# Substitutions in an antibody Fv against a plasmid stabilization system protein

The surface covered by this binder was a mostly helical patch near the N-terminus of a plasmid stabilization system protein, with small contributions from a strand and the C-terminal tail. Aromatic and aliphatic side chains lay there among acidic and basic ones. The binder was an antibody Fv, the paired variable domains of a heavy and a light chain. Every structure and binding outcome here was predicted by computation, and none was measured.

Target sequence: MTGYDFHPEARFDLDEIWEFIRADNLDAADRMIAEILSRIRALVPFPGQGHRRPDLTSRPLRFILVREYLIAYAPDEKPLWVVAVMHGRRSPRVMAAILRSREGRA

Starting design: VH: QVQLVQSGAEVKKPGASVKVSCKASGYSNEILGLHWVRQAPGQGLEWMGYIMPVLDDTKYNEKFKGKATMTSDTSASTAYMELSSLRSDDTAVYYCARFVRGGKTFAYWGQGTTVTVSS VL: DIVMTQSPSTLSASVGDRVTITCKASQSIDKKLAWYQQKPGKAPKLLISDATSLQSGVPSRFSGSGSGTEFTLTISSLQPDDFATYFCQQTIDFLLTFGQGTKLEIK

Here is the predicted structure of the unmutated complex.
Amino acid sequence: MTGYDFHPEARFDLDEIWEFIRADNLDAADRMIAEILSRIRALVPFPGQGHRRPDLTSRPLRFILVREYLIAYAPDEKPLWVVAVMHGRRSPRVMAAILRSREGRA
Amino acid sequence: QVQLVQSGAEVKKPGASVKVSCKASGYSNEILGLHWVRQAPGQGLEWMGYIMPVLDDTKYNEKFKGKATMTSDTSASTAYMELSSLRSDDTAVYYCARFVRGGKTFAYWGQGTTVTVSS
Amino acid sequence: DIVMTQSPSTLSASVGDRVTITCKASQSIDKKLAWYQQKPGKAPKLLISDATSLQSGVPSRFSGSGSGTEFTLTISSLQPDDFATYFCQQTIDFLLTFGQGTKLEIK
């Protein structure tokens, strides 16, 4: 038990990030995933670390940046609920649509 | 480039178990997502589930819960799928497969492992 | 579960023919559909993703169309290498499901 869990689509976000980076550098792909997961683990004892993005969602989500990837999570859920891991340069409209499509735990 | 190499064909009697391996190259010790798909003789494809060891996460198609057990050995970059209490209708080719970017589509497939269950 | 239904189950055709294979979903899957080709004794090969997007290295005679619940795979001029079984797969739900397959045979 890790104290956090993922929306099903957020698990596939990690797979997509890994595949994108691996095309150029396998070691970099592995390090990026490890860095993202390490940062998520660090949120568990201090879930308020992230910032809000009212331009993206009215849900009680917080956001943290790991390099160019934005992690959206619900700090008040137990276990801590990771909703999405998105490239930070995506337009706010696309990010908002992704978050809307991932309401609920499944 | 990603390659998935599976263990060889197996012939088993009803009631036995079998463990199919899938070794990935081009991956690190932390295999992200590896799926299992079965194909009975002359039949279509059935998704059995996936294992994502880095998340300590395994998801089974309800049809295969209790029949299939998916595990991994990240130090060997190898995933396993074990079938228990084999019956003749478990005779099939079992594939490991991995998504390509941009959705839940499989661009990387193992060569398949034929499991034959006969008395 | 989202049920994927292909038609026809078997299709006989000659080299040079235009052939069309249909896949229906039991509910809307938008354009989240993939097509695979499988030859005897080999693993499936991804041809098309997102209903219409050809994978790299797939001949341009293959095309896909459709959205919602009904999709087609078309081979504009059948070649000897195209005799195989074809499967569709929905990619919208994480409980992945495939069509039962369409076997394309030489006439």

Residues are numbered sequentially along each chain, without an antibody numbering scheme. Each design was made from the working design, meaning the best one so far, and compared with it.

Design 1. The light-chain substitution p.Lys32Tyr replaced a positive charge in CDR-L1 with an aromatic ring. The starting Fv could not be placed reliably on the target, so the lysine had no assignable contacts. Predicted binding was weaker, and the lysine stayed. The variant's placement was also uncertain, leaving no structural explanation.

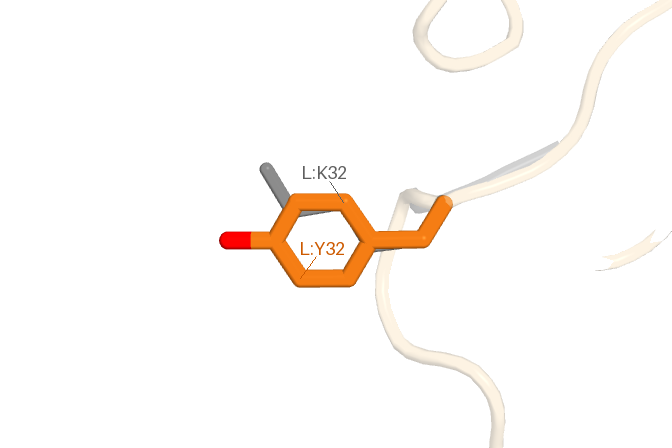
Light-chain p.Lys32Tyr, with the old binder laid onto the new pose, the old side chain gray and the new one orange; target residues, blue in the close-ups, are too distant to appear here. Here and below, any dashes link polar atoms that lie close in one sampled model; the text counts only contacts that most of the models share.

Design 2. At the base of heavy-chain CDR-H3, p.Arg98His exchanged an arginine of unknown contacts for a shorter, mostly neutral residue. The change was expected to hurt and was dropped. No dependable binding arrangement emerged, so the loss of charge or reach was only a possible cause.

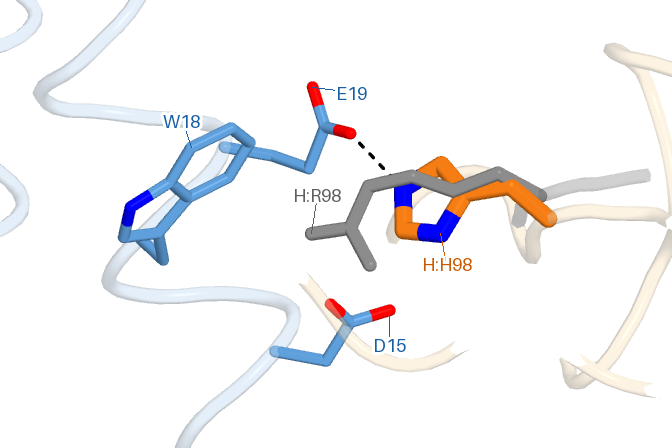
Heavy-chain p.Arg98His with target Asp15, Trp18 and Glu19.

Design 3. Heavy-chain p.Tyr27Phe removed the hydroxyl from a CDR-H1 tyrosine whose partners were likewise unresolved. Predicted binding was about the same, and the starting sequence remained the working design. The phenylalanine rested against target Trp18, although that contact brought no clear advantage.

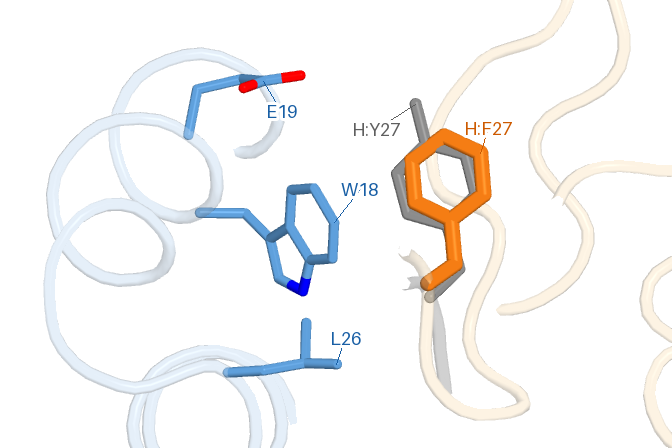
Heavy-chain p.Tyr27Phe with target Trp18, Glu19 and Leu26.

Design 4. Heavy-chain p.Gly33Asp added a short acidic side chain to CDR-H1, where the glycine had no established contacts. This weakened predicted binding, and the substitution was set aside. The modelled complex was still too uncertain to show why.

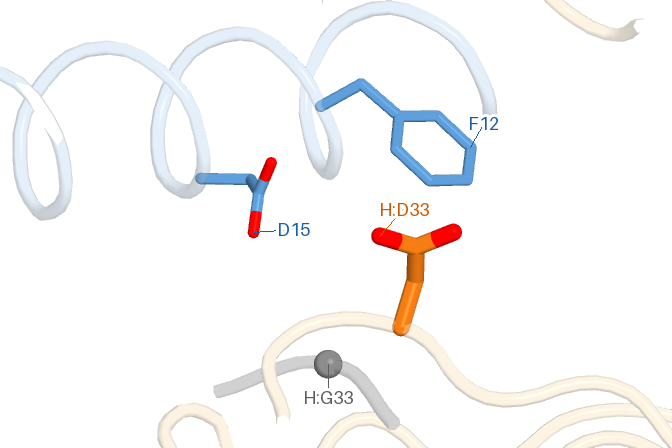
Heavy-chain p.Gly33Asp with target Phe12 and Asp15.

Design 5. In heavy-chain CDR-H2, p.Asp57Tyr put a large aromatic residue in place of an aspartate with no reliably modelled partner. The substitution was expected to help, and it entered the working design. The tyrosine lay against target Arg11. Although arginine is charged, its methylene chain and flat guanidinium group offer good surfaces for a ring, which may explain why tyrosine did better than an acid.

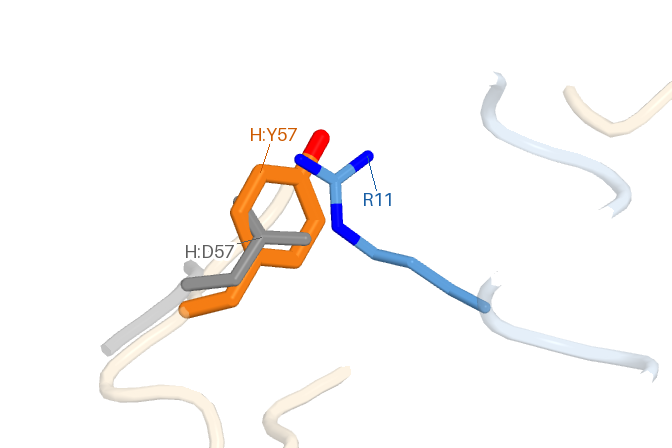
Heavy-chain p.Asp57Tyr with target Arg11.

Design 6. Heavy-chain p.Phe99Val shrank a CDR-H3 residue that had been in contact with target Phe12. Predicted binding was far weaker, so the phenylalanine was retained. With valine, the Fv no longer had a trustworthy position on the target. A small branched side chain probably could not replace the broad contact between two aromatic rings.

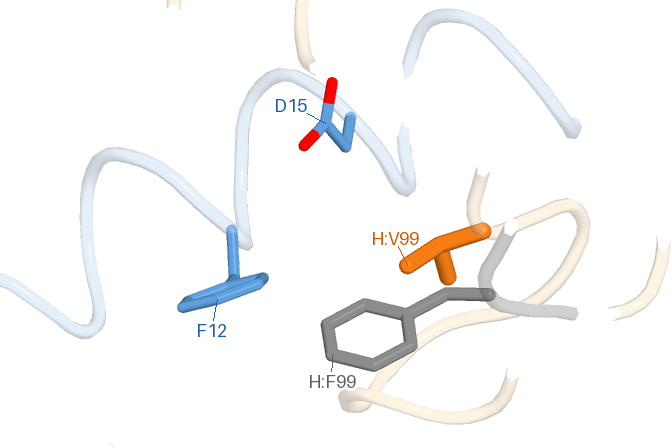
Heavy-chain p.Phe99Val with target Phe12 and Asp15.

Design 7. Heavy-chain p.Gly33Leu placed a hydrophobic side chain in CDR-H1, where glycine had only grazed target Asp15. Predicted binding became far stronger, and this was the new working design. The leucine packed against target Phe12 and Asp15. Nearby, heavy-chain Leu32 gained contact with target Ile33, heavy-chain Met52 took over target Leu14 from heavy-chain Leu55, and heavy-chain Arg98 lost its packing against target Glu19. Leucine likely filled space that glycine had left empty. The aspartate tried earlier would have offered little nonpolar surface there and might have repelled target Asp15.

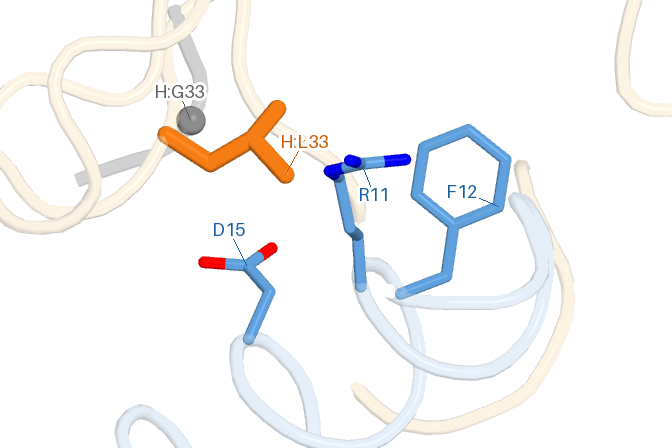
Heavy-chain p.Gly33Leu with target Arg11, Phe12 and Asp15.

Design 8. Heavy-chain p.Ser28Tyr enlarged a CDR-H1 serine that sat against target Leu26 and hydrogen-bonded to target Asp30. It was expected to hurt and was not carried forward. The tyrosine kept neither interaction and merely brushed target Trp18, while heavy-chain Tyr27 lost its packing against target Trp18 and Arg22. The ring seemed too bulky for a spot that suited a small hydrogen-bonding residue.

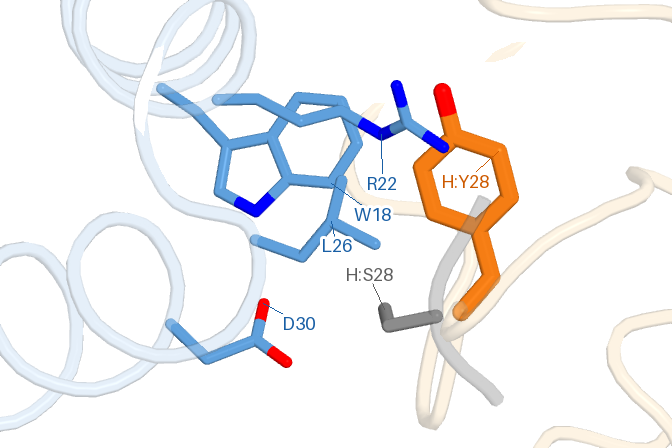
Heavy-chain p.Ser28Tyr with target Trp18, Arg22, Leu26 and Asp30.

Design 9. Heavy-chain p.Arg98Asn put a short neutral amide into CDR-H3. In the working design, the arginine formed salt bridges with target Asp15 and Glu19 and leaned on target Trp18. Predicted binding fell sharply, and arginine stayed. The variant could not be positioned with confidence. Both asparagine and the earlier histidine lacked arginine's length and dependable positive charge, suggesting that these mattered for engaging the acidic side of the helix.

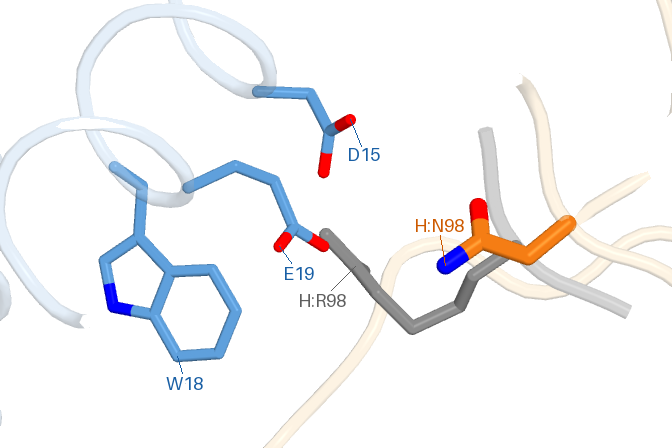
Heavy-chain p.Arg98Asn with target Asp15, Trp18 and Glu19.

Design 10. Heavy-chain p.Glu30Lys reversed the charge of a CDR-H1 residue that made only glancing contact with target Trp18 and Asp30. Predicted binding was stronger, and the lysine joined the working design. It touched the same residues just as lightly, so direct contacts did not explain the gain. One plausible reason was electrostatic: repulsion from target Asp30 could have turned into attraction, even without a salt bridge.

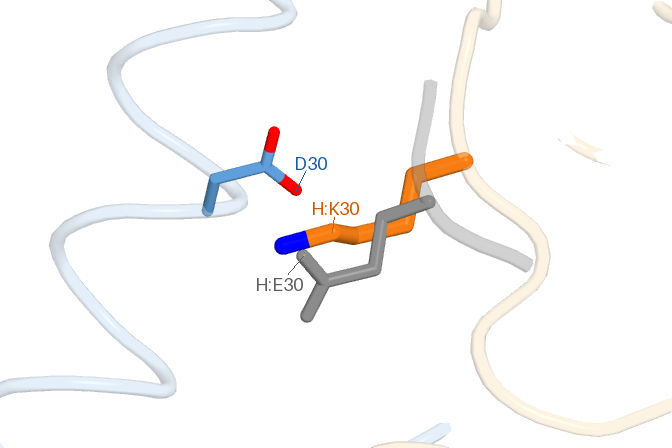
Heavy-chain p.Glu30Lys with target Asp30.

Design 11. Heavy-chain p.Tyr27Phe was tried again, now in a background where this CDR-H1 tyrosine just skimmed target Arg22 and Leu26. It left predicted binding essentially unchanged and was not adopted. Phenylalanine made the same faint contacts, while heavy-chain Leu32 lost its packing against target Ile33. In both backgrounds, the hydroxyl appeared to contribute little.

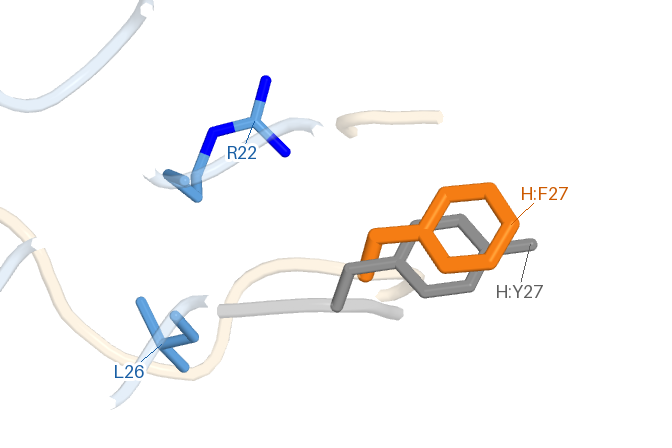
Heavy-chain p.Tyr27Phe with target Arg22 and Leu26.

Design 12. Heavy-chain p.Leu55Trp introduced a bulky indole into CDR-H2, where leucine nestled among target Phe6, Arg11 and Leu37. The substitution was expected to hurt badly and was discarded. No reliable arrangement of the complex remained. Tryptophan was probably too large for the space that leucine had occupied.

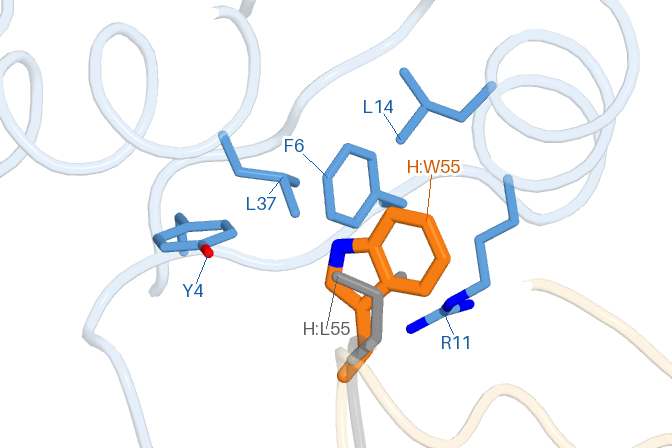
Heavy-chain p.Leu55Trp with target Tyr4, Phe6, Arg11, Leu14 and Leu37.

Design 13. At the end of heavy-chain CDR-H1, p.His35Leu replaced a histidine that rested against target Phe12. Predicted binding was much weaker, and the working design kept its histidine. Leucine made no consistent target contact, and heavy-chain Met52 lost target Leu14. New packing appeared between heavy-chain Leu55 and target Leu14, and from heavy-chain Arg98 and Arg101 onto target Glu19, but evidently did not compensate. The flat, polar imidazole may have both fitted target Phe12 and supported the surrounding loops.

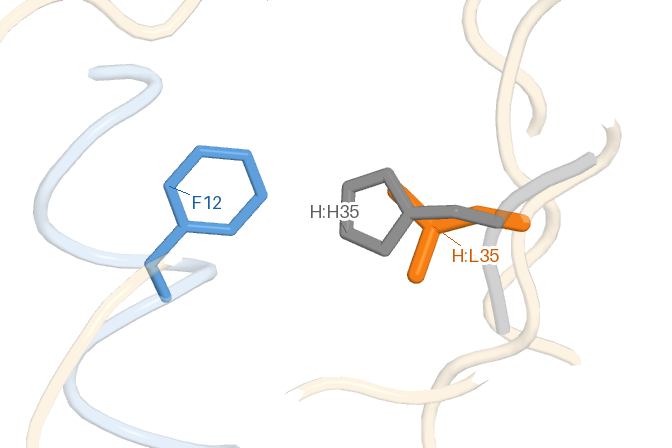
Heavy-chain p.His35Leu with target Phe12.

Design 14. Heavy-chain p.Leu32Asn swapped a CDR-H1 leucine, which contacted target Asp15, Trp18 and Ile33, for a polar residue of similar size. The result was far weaker predicted binding, so leucine remained. Asparagine hydrogen-bonded to target Asp15 and still met Trp18, but no longer packed against Ile33. Because polar groups must give up water to pair at an interface, the new bond probably did not repay the lost hydrophobic contact.

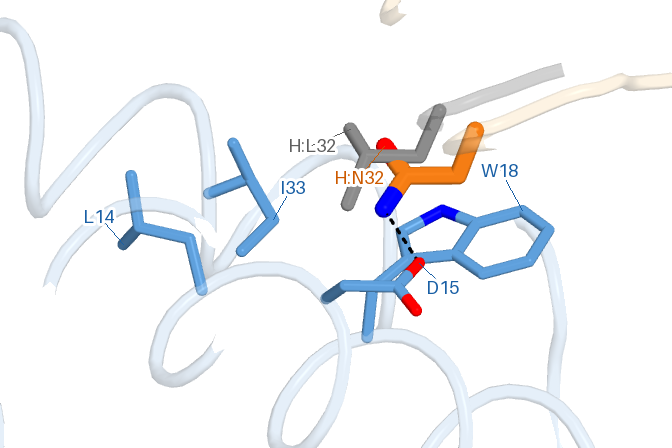
Heavy-chain p.Leu32Asn with target Leu14, Asp15, Trp18 and Ile33.

Design 15. Heavy-chain p.Tyr57Phe took the hydroxyl off the CDR-H2 ring that lay against target Arg11. This was expected neither to help nor to hurt appreciably, and tyrosine stayed in the working design. Phenylalanine preserved the contact, supporting the idea that the ring was the useful part of this side chain.

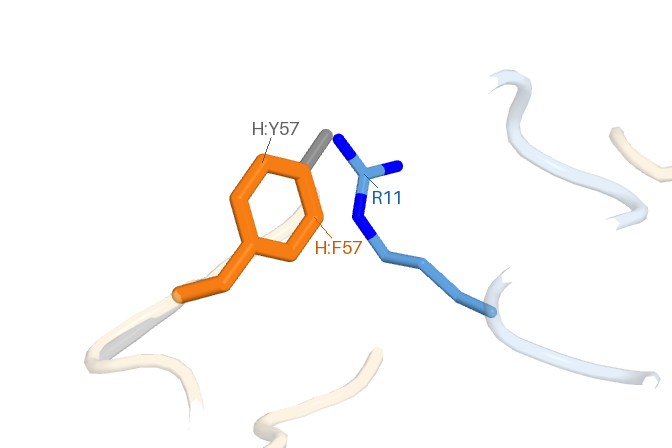
Heavy-chain p.Tyr57Phe with target Arg11.

Design 16. Heavy-chain p.Leu55Tyr placed a phenol ring at the CDR-H2 position that touched target Phe6, Arg11 and Leu37. Predicted binding dropped steeply, and the substitution was rejected. Tyrosine kept target Leu37 and reached Ile33 but gave up Phe6 and Arg11. Heavy-chain Lys30 gained packing with target Trp18 and Leu26, and heavy-chain Leu32 with target Leu14. Meanwhile, heavy-chain Met52 lost target Leu14 and light-chain Phe94 lost target Phe12. As with tryptophan, the ring likely did not fit, and here it seemed to shift the Fv across the site.

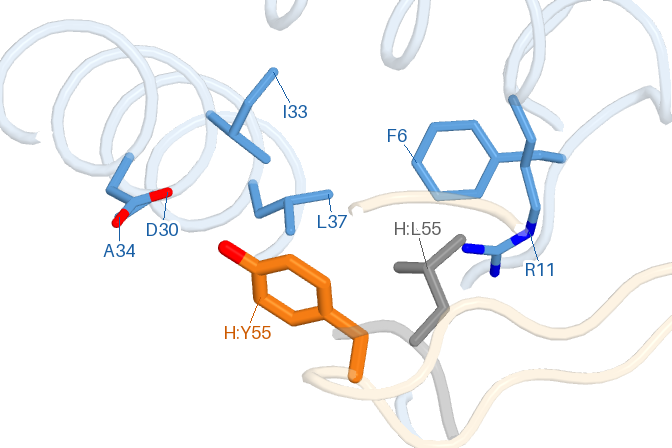
Heavy-chain p.Leu55Tyr with target Phe6, Arg11, Asp30, Ile33, Ala34 and Leu37.

Design 17. Heavy-chain p.Met52Lys brought a positive charge into CDR-H2, where methionine lay against target Arg11 and Leu14. It was expected to hurt greatly, and methionine was kept. The variant's position on the target was unresolved. Lysine resembles methionine in shape, but burying its charge beside an arginine and a leucine was probably costly.

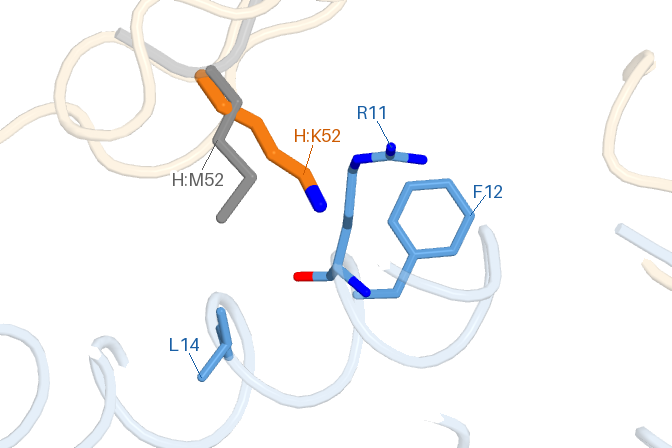
Heavy-chain p.Met52Lys, with the variant laid onto the earlier design's pose, beside target Arg11, Phe12 and Leu14.

The best design overall was design 10, which carried heavy-chain p.Glu30Lys/p.Gly33Leu/p.Asp57Tyr and an unchanged light chain. Its predicted binding was far stronger than that of the starting Fv, and its interface was modelled with confidence.

Final design: VH: QVQLVQSGAEVKKPGASVKVSCKASGYSNKILLLHWVRQAPGQGLEWMGYIMPVLDYTKYNEKFKGKATMTSDTSASTAYMELSSLRSDDTAVYYCARFVRGGKTFAYWGQGTTVTVSS VL: DIVMTQSPSTLSASVGDRVTITCKASQSIDKKLAWYQQKPGKAPKLLISDATSLQSGVPSRFSGSGSGTEFTLTISSLQPDDFATYFCQQTIDFLLTFGQGTKLEIK

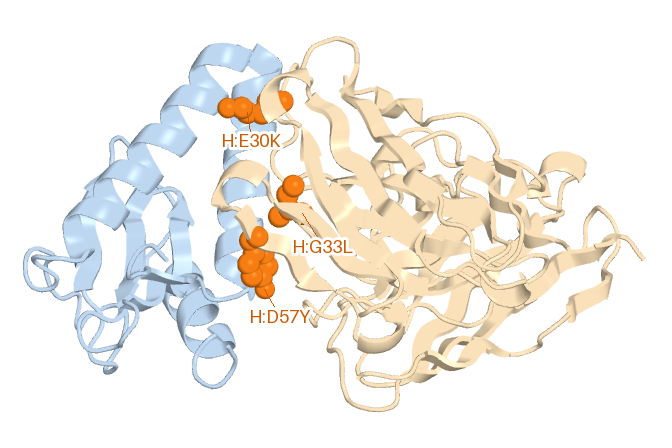
The whole final complex, with the target pale blue, the binder pale orange and the side chains that differ from the start shown as orange spheres.

For this target, the predictions favored close packing around Phe12, supplied by heavy-chain Leu33, His35, Tyr50, Phe99 and Lys104 together with light-chain Phe94. Leucine was preferred to glycine or aspartate at heavy-chain position 33, and the rings at positions 35 and 99 did far better than their aliphatic replacements. Toward target Phe6, Leu14, Ile33 and Leu37, the preference was for medium-sized nonpolar side chains, namely heavy-chain Leu32, Met52 and Leu55. Either tyrosine or phenylalanine at heavy-chain position 57 served to cover target Arg11.

Near the target's acids, the predictions favored positive charge, with heavy-chain Arg98 bridging target Asp15 and Glu19, and heavy-chain Lys30 near target Asp30. The final model also held a salt bridge from heavy-chain Lys104 to target Glu9 and a backbone hydrogen bond from heavy-chain Gly102 to target Glu16, though neither was tested by substitution. The heavy-chain changes to avoid, according to the predictions, were large rings at positions 28 and 55, a polar amide at 32, an acid at 33, a positive charge at 52, loss of the rings at 35 and 99, and a shorter, neutral residue at 98.